The binder, a nanobody, covers a patch of a bacterial DUF1292 domain-containing protein where strands bearing tyrosines and a leucine are flanked by helices and loops rich in acidic residues. All structures here are predicted, and the binding outcomes are computed from them rather than measured.

Target: MMKKDSKIKFALCVRNDDCEDLEVRKIYQVIPDKQASQEGYFRVVDESGEDYLYPESYFLLIELPHKAQELIAAAS

Starting binder: EVQLVESGGGLVQPGGSLRLSCAASGFLISKGDMSWVRQAPGKGLEWIGRIDRSGYTAYNPSLKSLVTISRDNSKNTLYLQMNSLRAEDTATYYCARRLGPRIRPSDFTLNFQYWGQGTTVTVSS

Co-folded model of the target and the binder:
Amino acid sequence: MMKKDSKIKFALCVRNDDCEDLEVRKIYQVIPDKQASQEGYFRVVDESGEDYLYPESYFLLIELPHKAQELIAAAS
Amino acid sequence: EVQLVESGGGLVQPGGSLRLSCAASGFLISKGDMSWVRQAPGKGLEWIGRIDRSGYTAYNPSLKSLVTISRDNSKNTLYLQMNSLRAEDTATYYCARRLGPRIRPSDFTLNFQYWGQGTTVTVSS
């Protein structure tokens, strides 16, 4: 199955190699970026509030129920 | 005084294998992400793959079955193992380094701060 959704994606940070703007065990929004993904990076809105590219090995992609996505967006 | 020096290129027959080396000086390869990139004659640059500072690898999906990236931190050397080589793999192969663990999206496609001089691989019968 090759269906590509435009849904907002989320990622659990599992490693940060001492990056200041990522916290291990925290969930971050992933902005789809095909070029970055082809080179092993995720485009992530980190603690600075800006989006950056990080090695995908820092994260596990997760899918959240739509209600959880709304609650996370409202809390930020 | 950062230098990246590739070696191990040459003429190889189709179906053959070759291991390229990239000796780094002026920095520790264990402290950053290292990539291999190639350029076939008359073509643009093609990203092959990356090894991050924790040792995880990522590969261009079209090349994943043919290549393996590794490193030896004690020798500060990056390697590219290539198998089942084809004429279309004829190219100059470069190692390259991005600084920092995070990258501004605007800098991604243009932001290898350090490049080697390249080593040429020719696959011909």

Numbering runs sequentially along each chain, not by an antibody scheme. Each variant edits the binder and is compared with the baseline, the best design so far.

## Variant 1: D52Y

Suppose D52Y is introduced: what happens to binding? Predicted binding decreases. In the baseline, D52 of CDR2 hydrogen-bonds to target S57. The variant cannot be placed reliably on the target, perhaps because a bulky ring fits poorly where the small carboxylate sits.

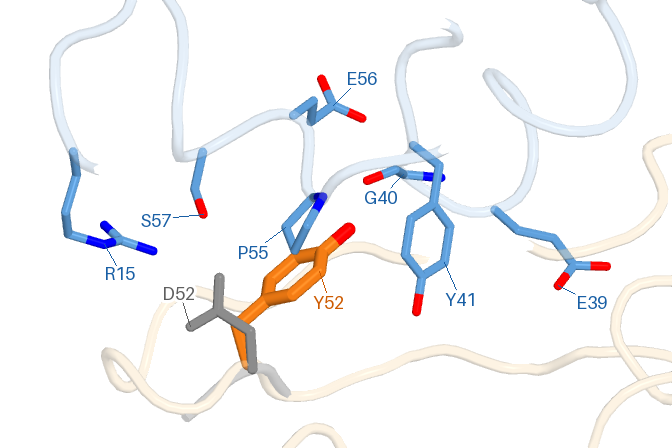
D52Y laid onto the baseline's pose, with the old side chain gray, the new one orange, and target residues including R15, P55 and S57 blue. These views use one predicted model apiece and draw its polar contacts as dashes; some don't hold up in repeat predictions, and the text doesn't count them.

## Variant 2: R50E

Does the binder bind better with R50E? No, it is predicted to bind worse. R50 in CDR2 hydrogen-bonds to target Y41 and the backbone of E39 and G40, while resting against G40 and Y41. Glutamate cannot donate such bonds, which may explain why no dependable pose emerges.

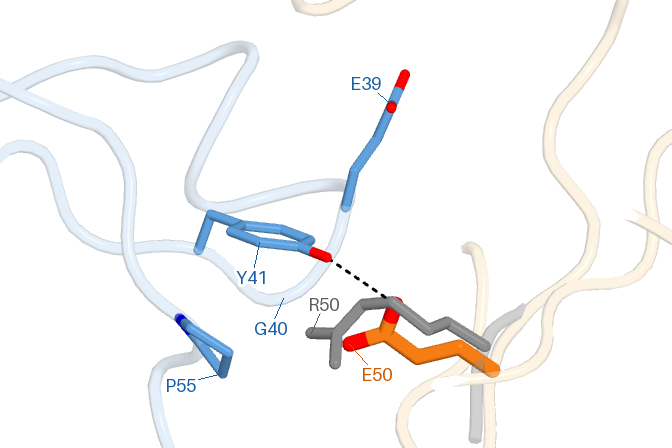
R50E beside target E39, G40 and Y41.

## Variant 3: D33E+R102F

Would D33E+R102F be worth keeping? No, predicted binding declines. Binder D33 in CDR1 hydrogen-bonds to target Y41, while R102 in CDR3 forms salt bridges with target D21 and D46. The variant's placement is uncertain. Losing the positive charge is a plausible cause, but the two edits are not separated here.

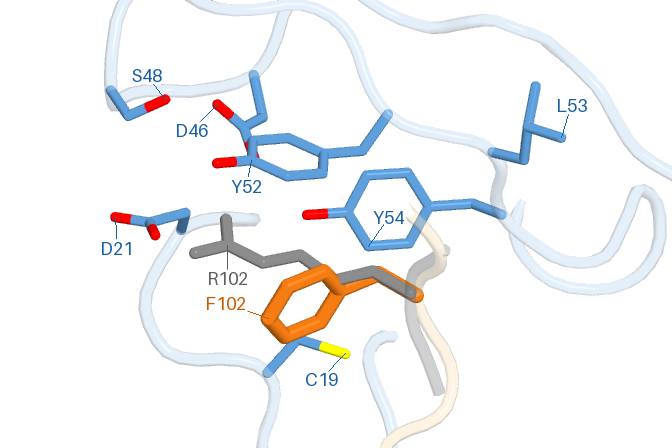
R102F among target D21, D46, Y52 and Y54.

## Variant 4: D52S

D52S: keep or toss? Toss; modelled binding worsens. Serine could in principle replace aspartate's hydrogen bond to target S57, yet no convincing complex forms. Since serine is small, bulk alone cannot explain the losses at this position, and the negative charge may matter.

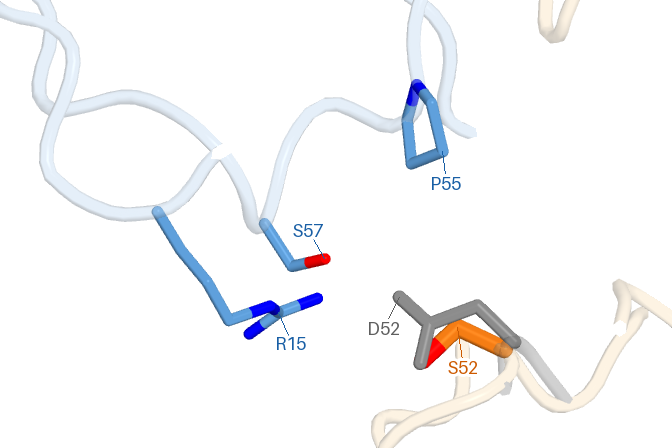
D52S laid onto the baseline's pose near target R15, P55 and S57.

## Variant 5: I103N

What happens to binding when I103N is introduced? It is predicted to decrease. I103 in CDR3 lies against target Y41 and shares a backbone hydrogen bond with target L53. Asparagine leaves the pose unresolved, suggesting that a polar amide is a poor cover for this greasy surface.

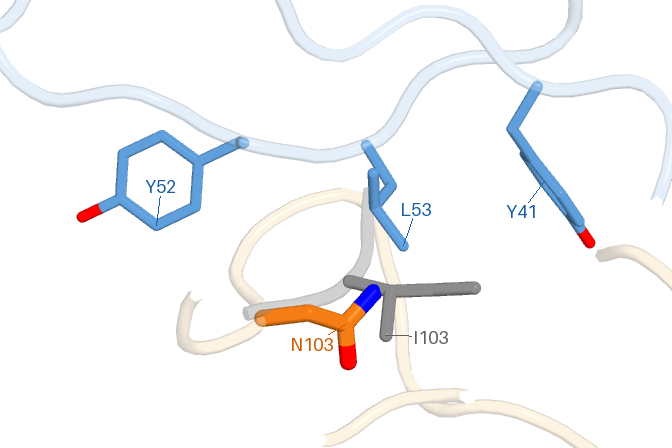
I103N with target Y41, Y52 and L53.

## Variant 6: R102L

Is binding better with R102L? No, the prediction is worse. Arginine lies along target Y52 and Y54 and pairs with target D21 and D46. Leucine gives no reliable pose, so a hydrophobic side chain probably cannot stand in for those salt bridges.

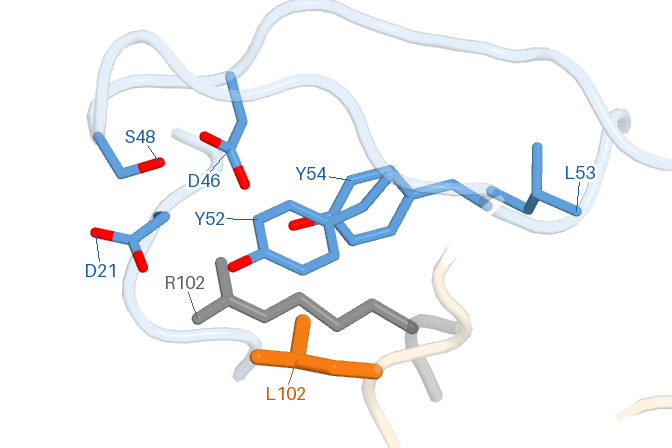
R102L near target D21, D46, Y52 and Y54.

## Variant 7: D52K

If D52K were adopted, would it be worth keeping? No, computed binding declines. The pose is too uncertain to show what replaces the bond to target S57. Lysine might repel nearby target R15, and, like tyrosine and serine, it removes the acid.

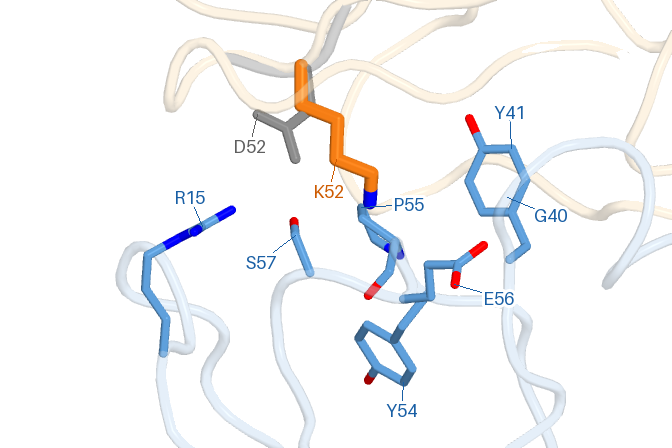
D52K laid onto the baseline's pose by target R15, P55 and S57.

## Variant 8: Y59L

Keep or toss Y59L? Either; predicted binding is about the same, and the baseline stays. Y59 in CDR2 only grazes target Q38, and leucine makes no lasting contact, so the position seems peripheral. Binder D33 also loses its hydrogen bond to target Y41 without evident cost.

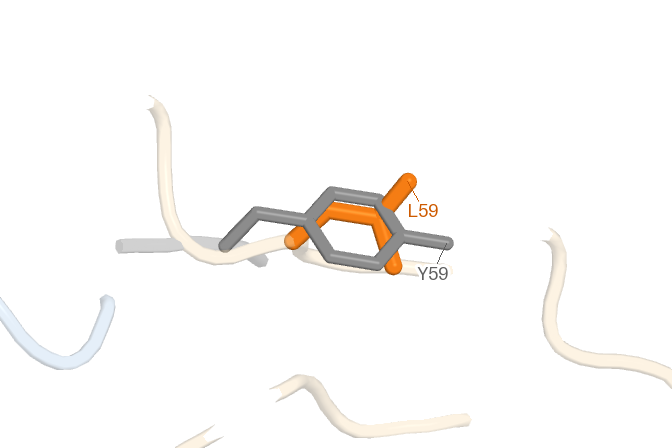
Y59L, with no target residue close enough to draw.

## Variant 9: R53N+P105K

Suppose R53N+P105K is introduced: what happens to binding? Predicted binding stays put, as does the baseline. In CDR2, position 53 trades packing against target D17 for hydrogen bonds to R15 and D17.

In CDR3, P105 rests on target R43, D51 and L53. Lysine instead forms a salt bridge with target D33 and a hydrogen bond with Q35, but sits against the like-charged R43. The gains and losses may cancel.

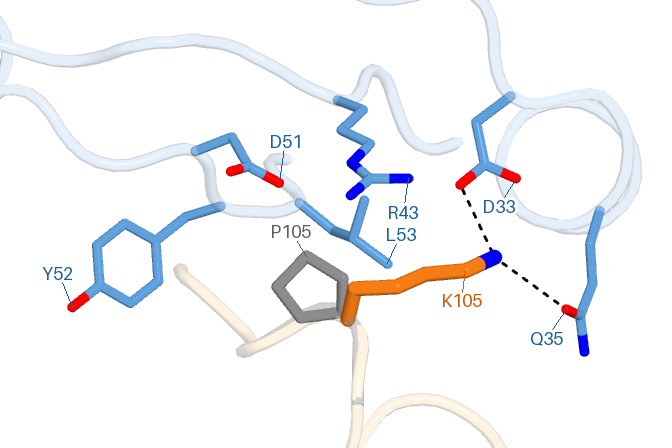
P105K among target D33, Q35, R43 and L53.

## Variant 10: Y56N

Does Y56N make the binder bind better? No, the prediction is about the same, so the edit is not carried forward. Both side chains at this CDR2 position touch target S57, which apparently needs no aromatic partner.

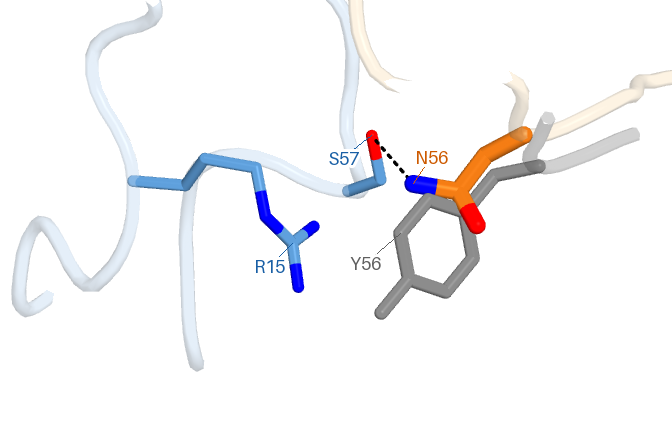
Y56N near target R15 and S57.

## Variant 11: F108L

Would F108L be worth adopting? Yes, predicted binding improves, and this becomes the baseline. Leucine at this CDR3 position meets the same target residues as phenylalanine: Q35, A36, E39, Y41 and L53.

Binder I103 gains packing against target L53, while binder D33 loses its bond to target Y41 and R50 its packing against target G40. The smaller side chain may let the loop settle more snugly.

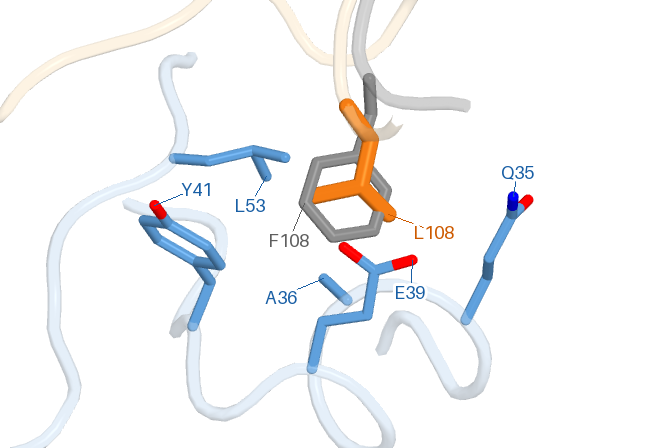
F108L among target Q35, A36, E39, Y41 and L53.

## Variant 12: I103S

I103S: keep or toss? Toss; modelled binding worsens sharply. Isoleucine now covers both target Y41 and L53, whereas serine yields no trustworthy pose. As with asparagine, the likely problem is lost hydrophobic packing.

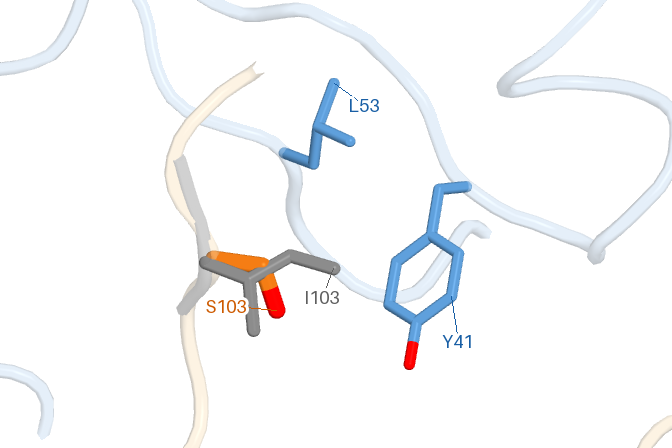
I103S beside target Y41 and L53.

## Variant 13: R104W+T109N

What happens to binding with R104W+T109N? It is predicted to fall steeply. In the baseline's CDR3, R104 leans on target Y52 and T109 brushes target Q35. The variant has no reliable placement, and these modest contacts do not explain so large a drop.

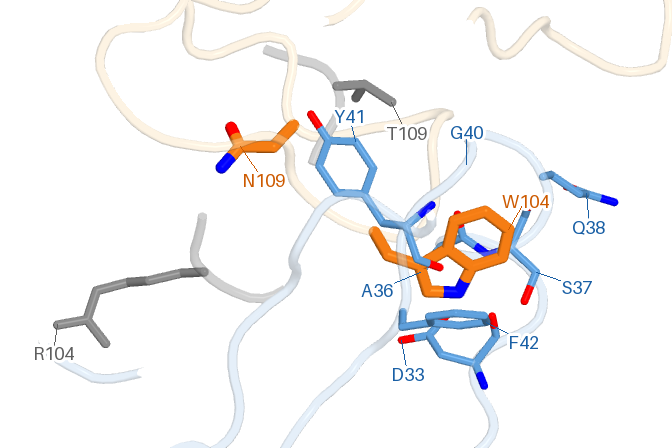
R104W+T109N laid onto the baseline's pose, with target D33, A36, Q38 and Y41.

## Variant 14: Y56E

Does the binder bind better with Y56E? No, computed binding is worse. Contact with target S57 dwindles, and binder D52 loses the salt bridge it makes to target R15 in this baseline, though binder D33 regains its bond to target Y41. Since neutral asparagine is tolerated, the added charge may be responsible.

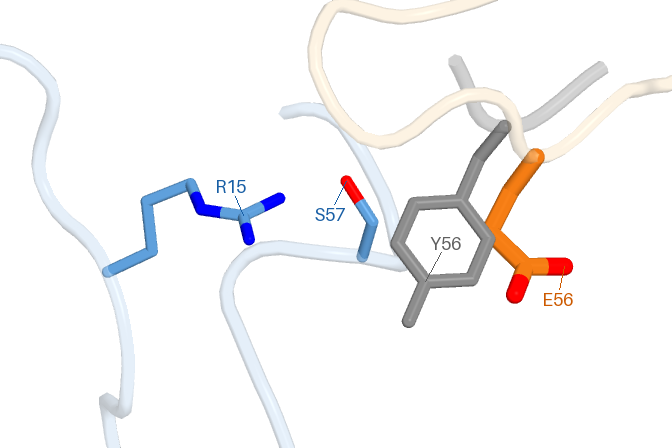
Y56E near target R15 and S57.

## Variant 15: D52E

If D52E were adopted, would it be worth keeping? Yes, predicted binding improves, and the edit joins F108L in the baseline. Glutamate retains the salt bridge to target R15 and hydrogen bond to S57, and adds packing against P55, although binder P61 leaves target Q38. Unlike the earlier replacements, it preserves the charge, and its extra carbon probably supplies useful reach.

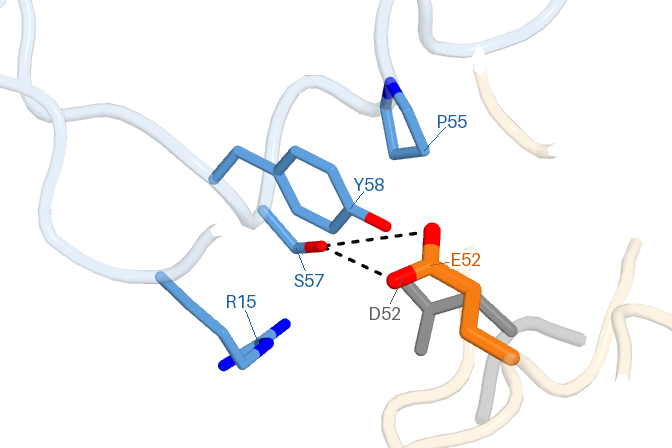
D52E with target R15, P55, S57 and Y58.

## Variant 16: P105E

Keep or toss P105E? Toss; predicted binding worsens. Proline rests on target R43 and L53, which glutamate only skims, and binder E52 loses contact with target P55. New hydrogen bonds from binder R102, R104 and S106 apparently fail to offset the lost packing.

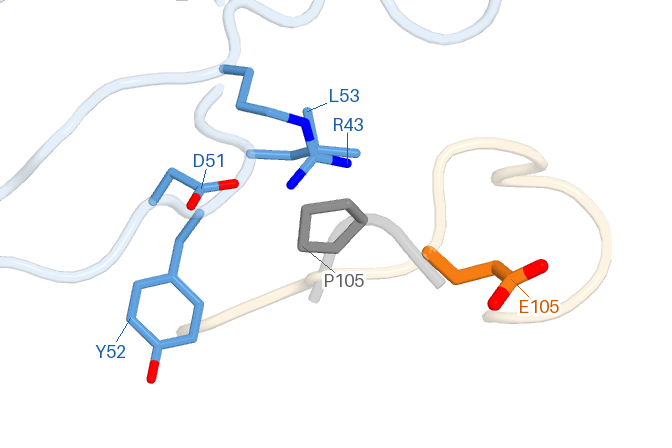
P105E beside target R43, D51, Y52 and L53.

## Variant 17: G100S+T109S

Suppose G100S+T109S is introduced: what happens to binding? Predicted binding increases, and both CDR3 edits enter the baseline. S109 hydrogen-bonds to target E39, which threonine hardly reaches, while position 100 has no persistent contact before or after.

Meanwhile, target R15 loses its salt bridge with binder E52 and its hydrogen bond with binder S54. The new bond may help, but neither edit can be credited alone.

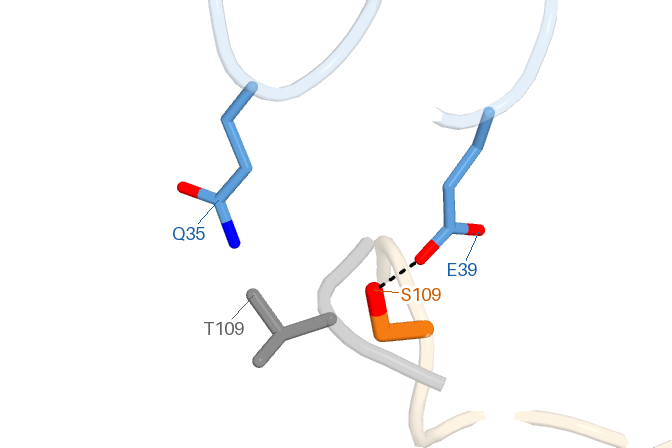
T109S near target Q35 and E39.

## Variant 18: R50Y+L108R

Is binding better with R50Y+L108R? No, it is predicted to be far worse. Tyrosine keeps contact with target Y41 and the hydrogen bond to the G40 backbone, but loses the one to E39. R108 abandons leucine's niche around target A36, Y41 and L53, pairing with target D33 close to the positive R43. Either edit could account for the damage.

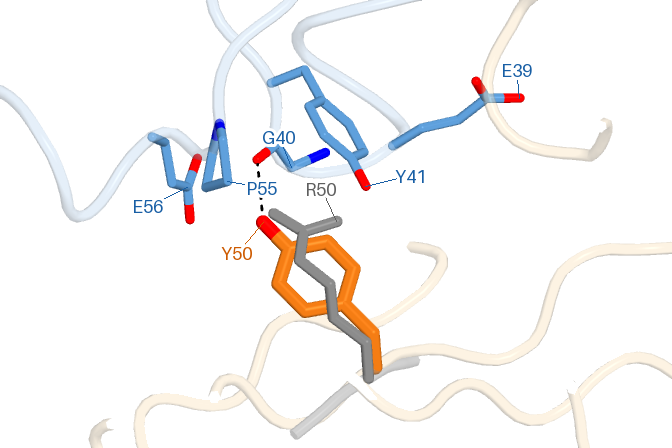
R50Y beside target E39, G40 and Y41.

## Variant 19: S54I+R104M

Would S54I+R104M be worth keeping? No, modelled binding declines. Position 54 in CDR2 still touches target R15, and position 104 still touches target Y52, so their own contacts explain little. Binder E52 and R53 gain salt bridges, but E52 loses its packing against target P55, which may contribute.

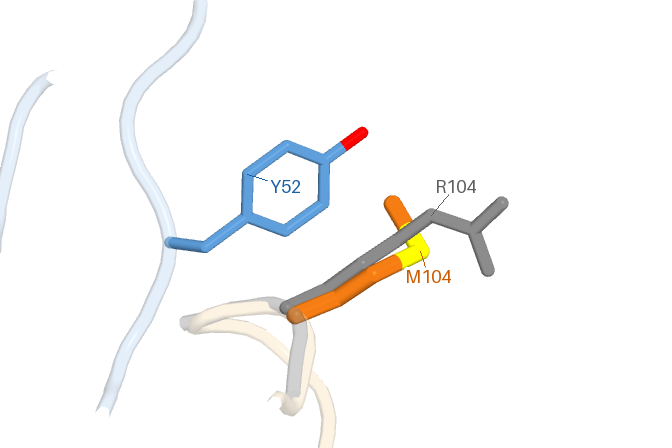
R104M beside target Y52.

## What this target wants

The best design carries D52E+G100S+F108L+T109S. It is predicted to bind far better than the start, with moderate confidence in the modelled interface.

Final binder: EVQLVESGGGLVQPGGSLRLSCAASGFLISKGDMSWVRQAPGKGLEWIGRIERSGYTAYNPSLKSLVTISRDNSKNTLYLQMNSLRAEDTATYYCARRLSPRIRPSDLSLNFQYWGQGTTVTVSS

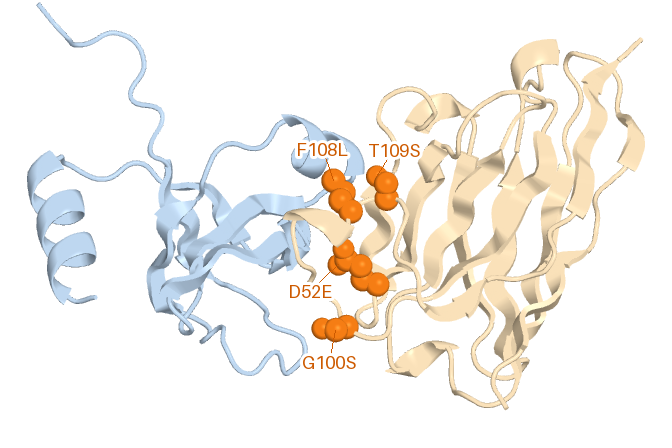
The final complex, with the target pale blue, the binder pale orange, and side chains that differ from the start as orange spheres.

The predictions favor compact nonpolar side chains in CDR3: I103 and L108 over target Y41 and L53, with P105 alongside. Around them, they favor arginine at binder position 102 for target D21 and D46, and arginine at 50 for the target backbone at E39 and G40. Binder position 52 does best with an acid, especially glutamate, which reaches target P55 and S57. Serines at 100 and 109 are favored as a pair, while 56 and 59 tolerate the neutral replacements tried.

The predictions disfavor polar residues at 103, acids at 50, 56 or 105, and loss of the original charge at 52 or 102. Added salt bridges and hydrogen bonds alone are a poor guide to predicted binding, particularly when they come at the expense of packing.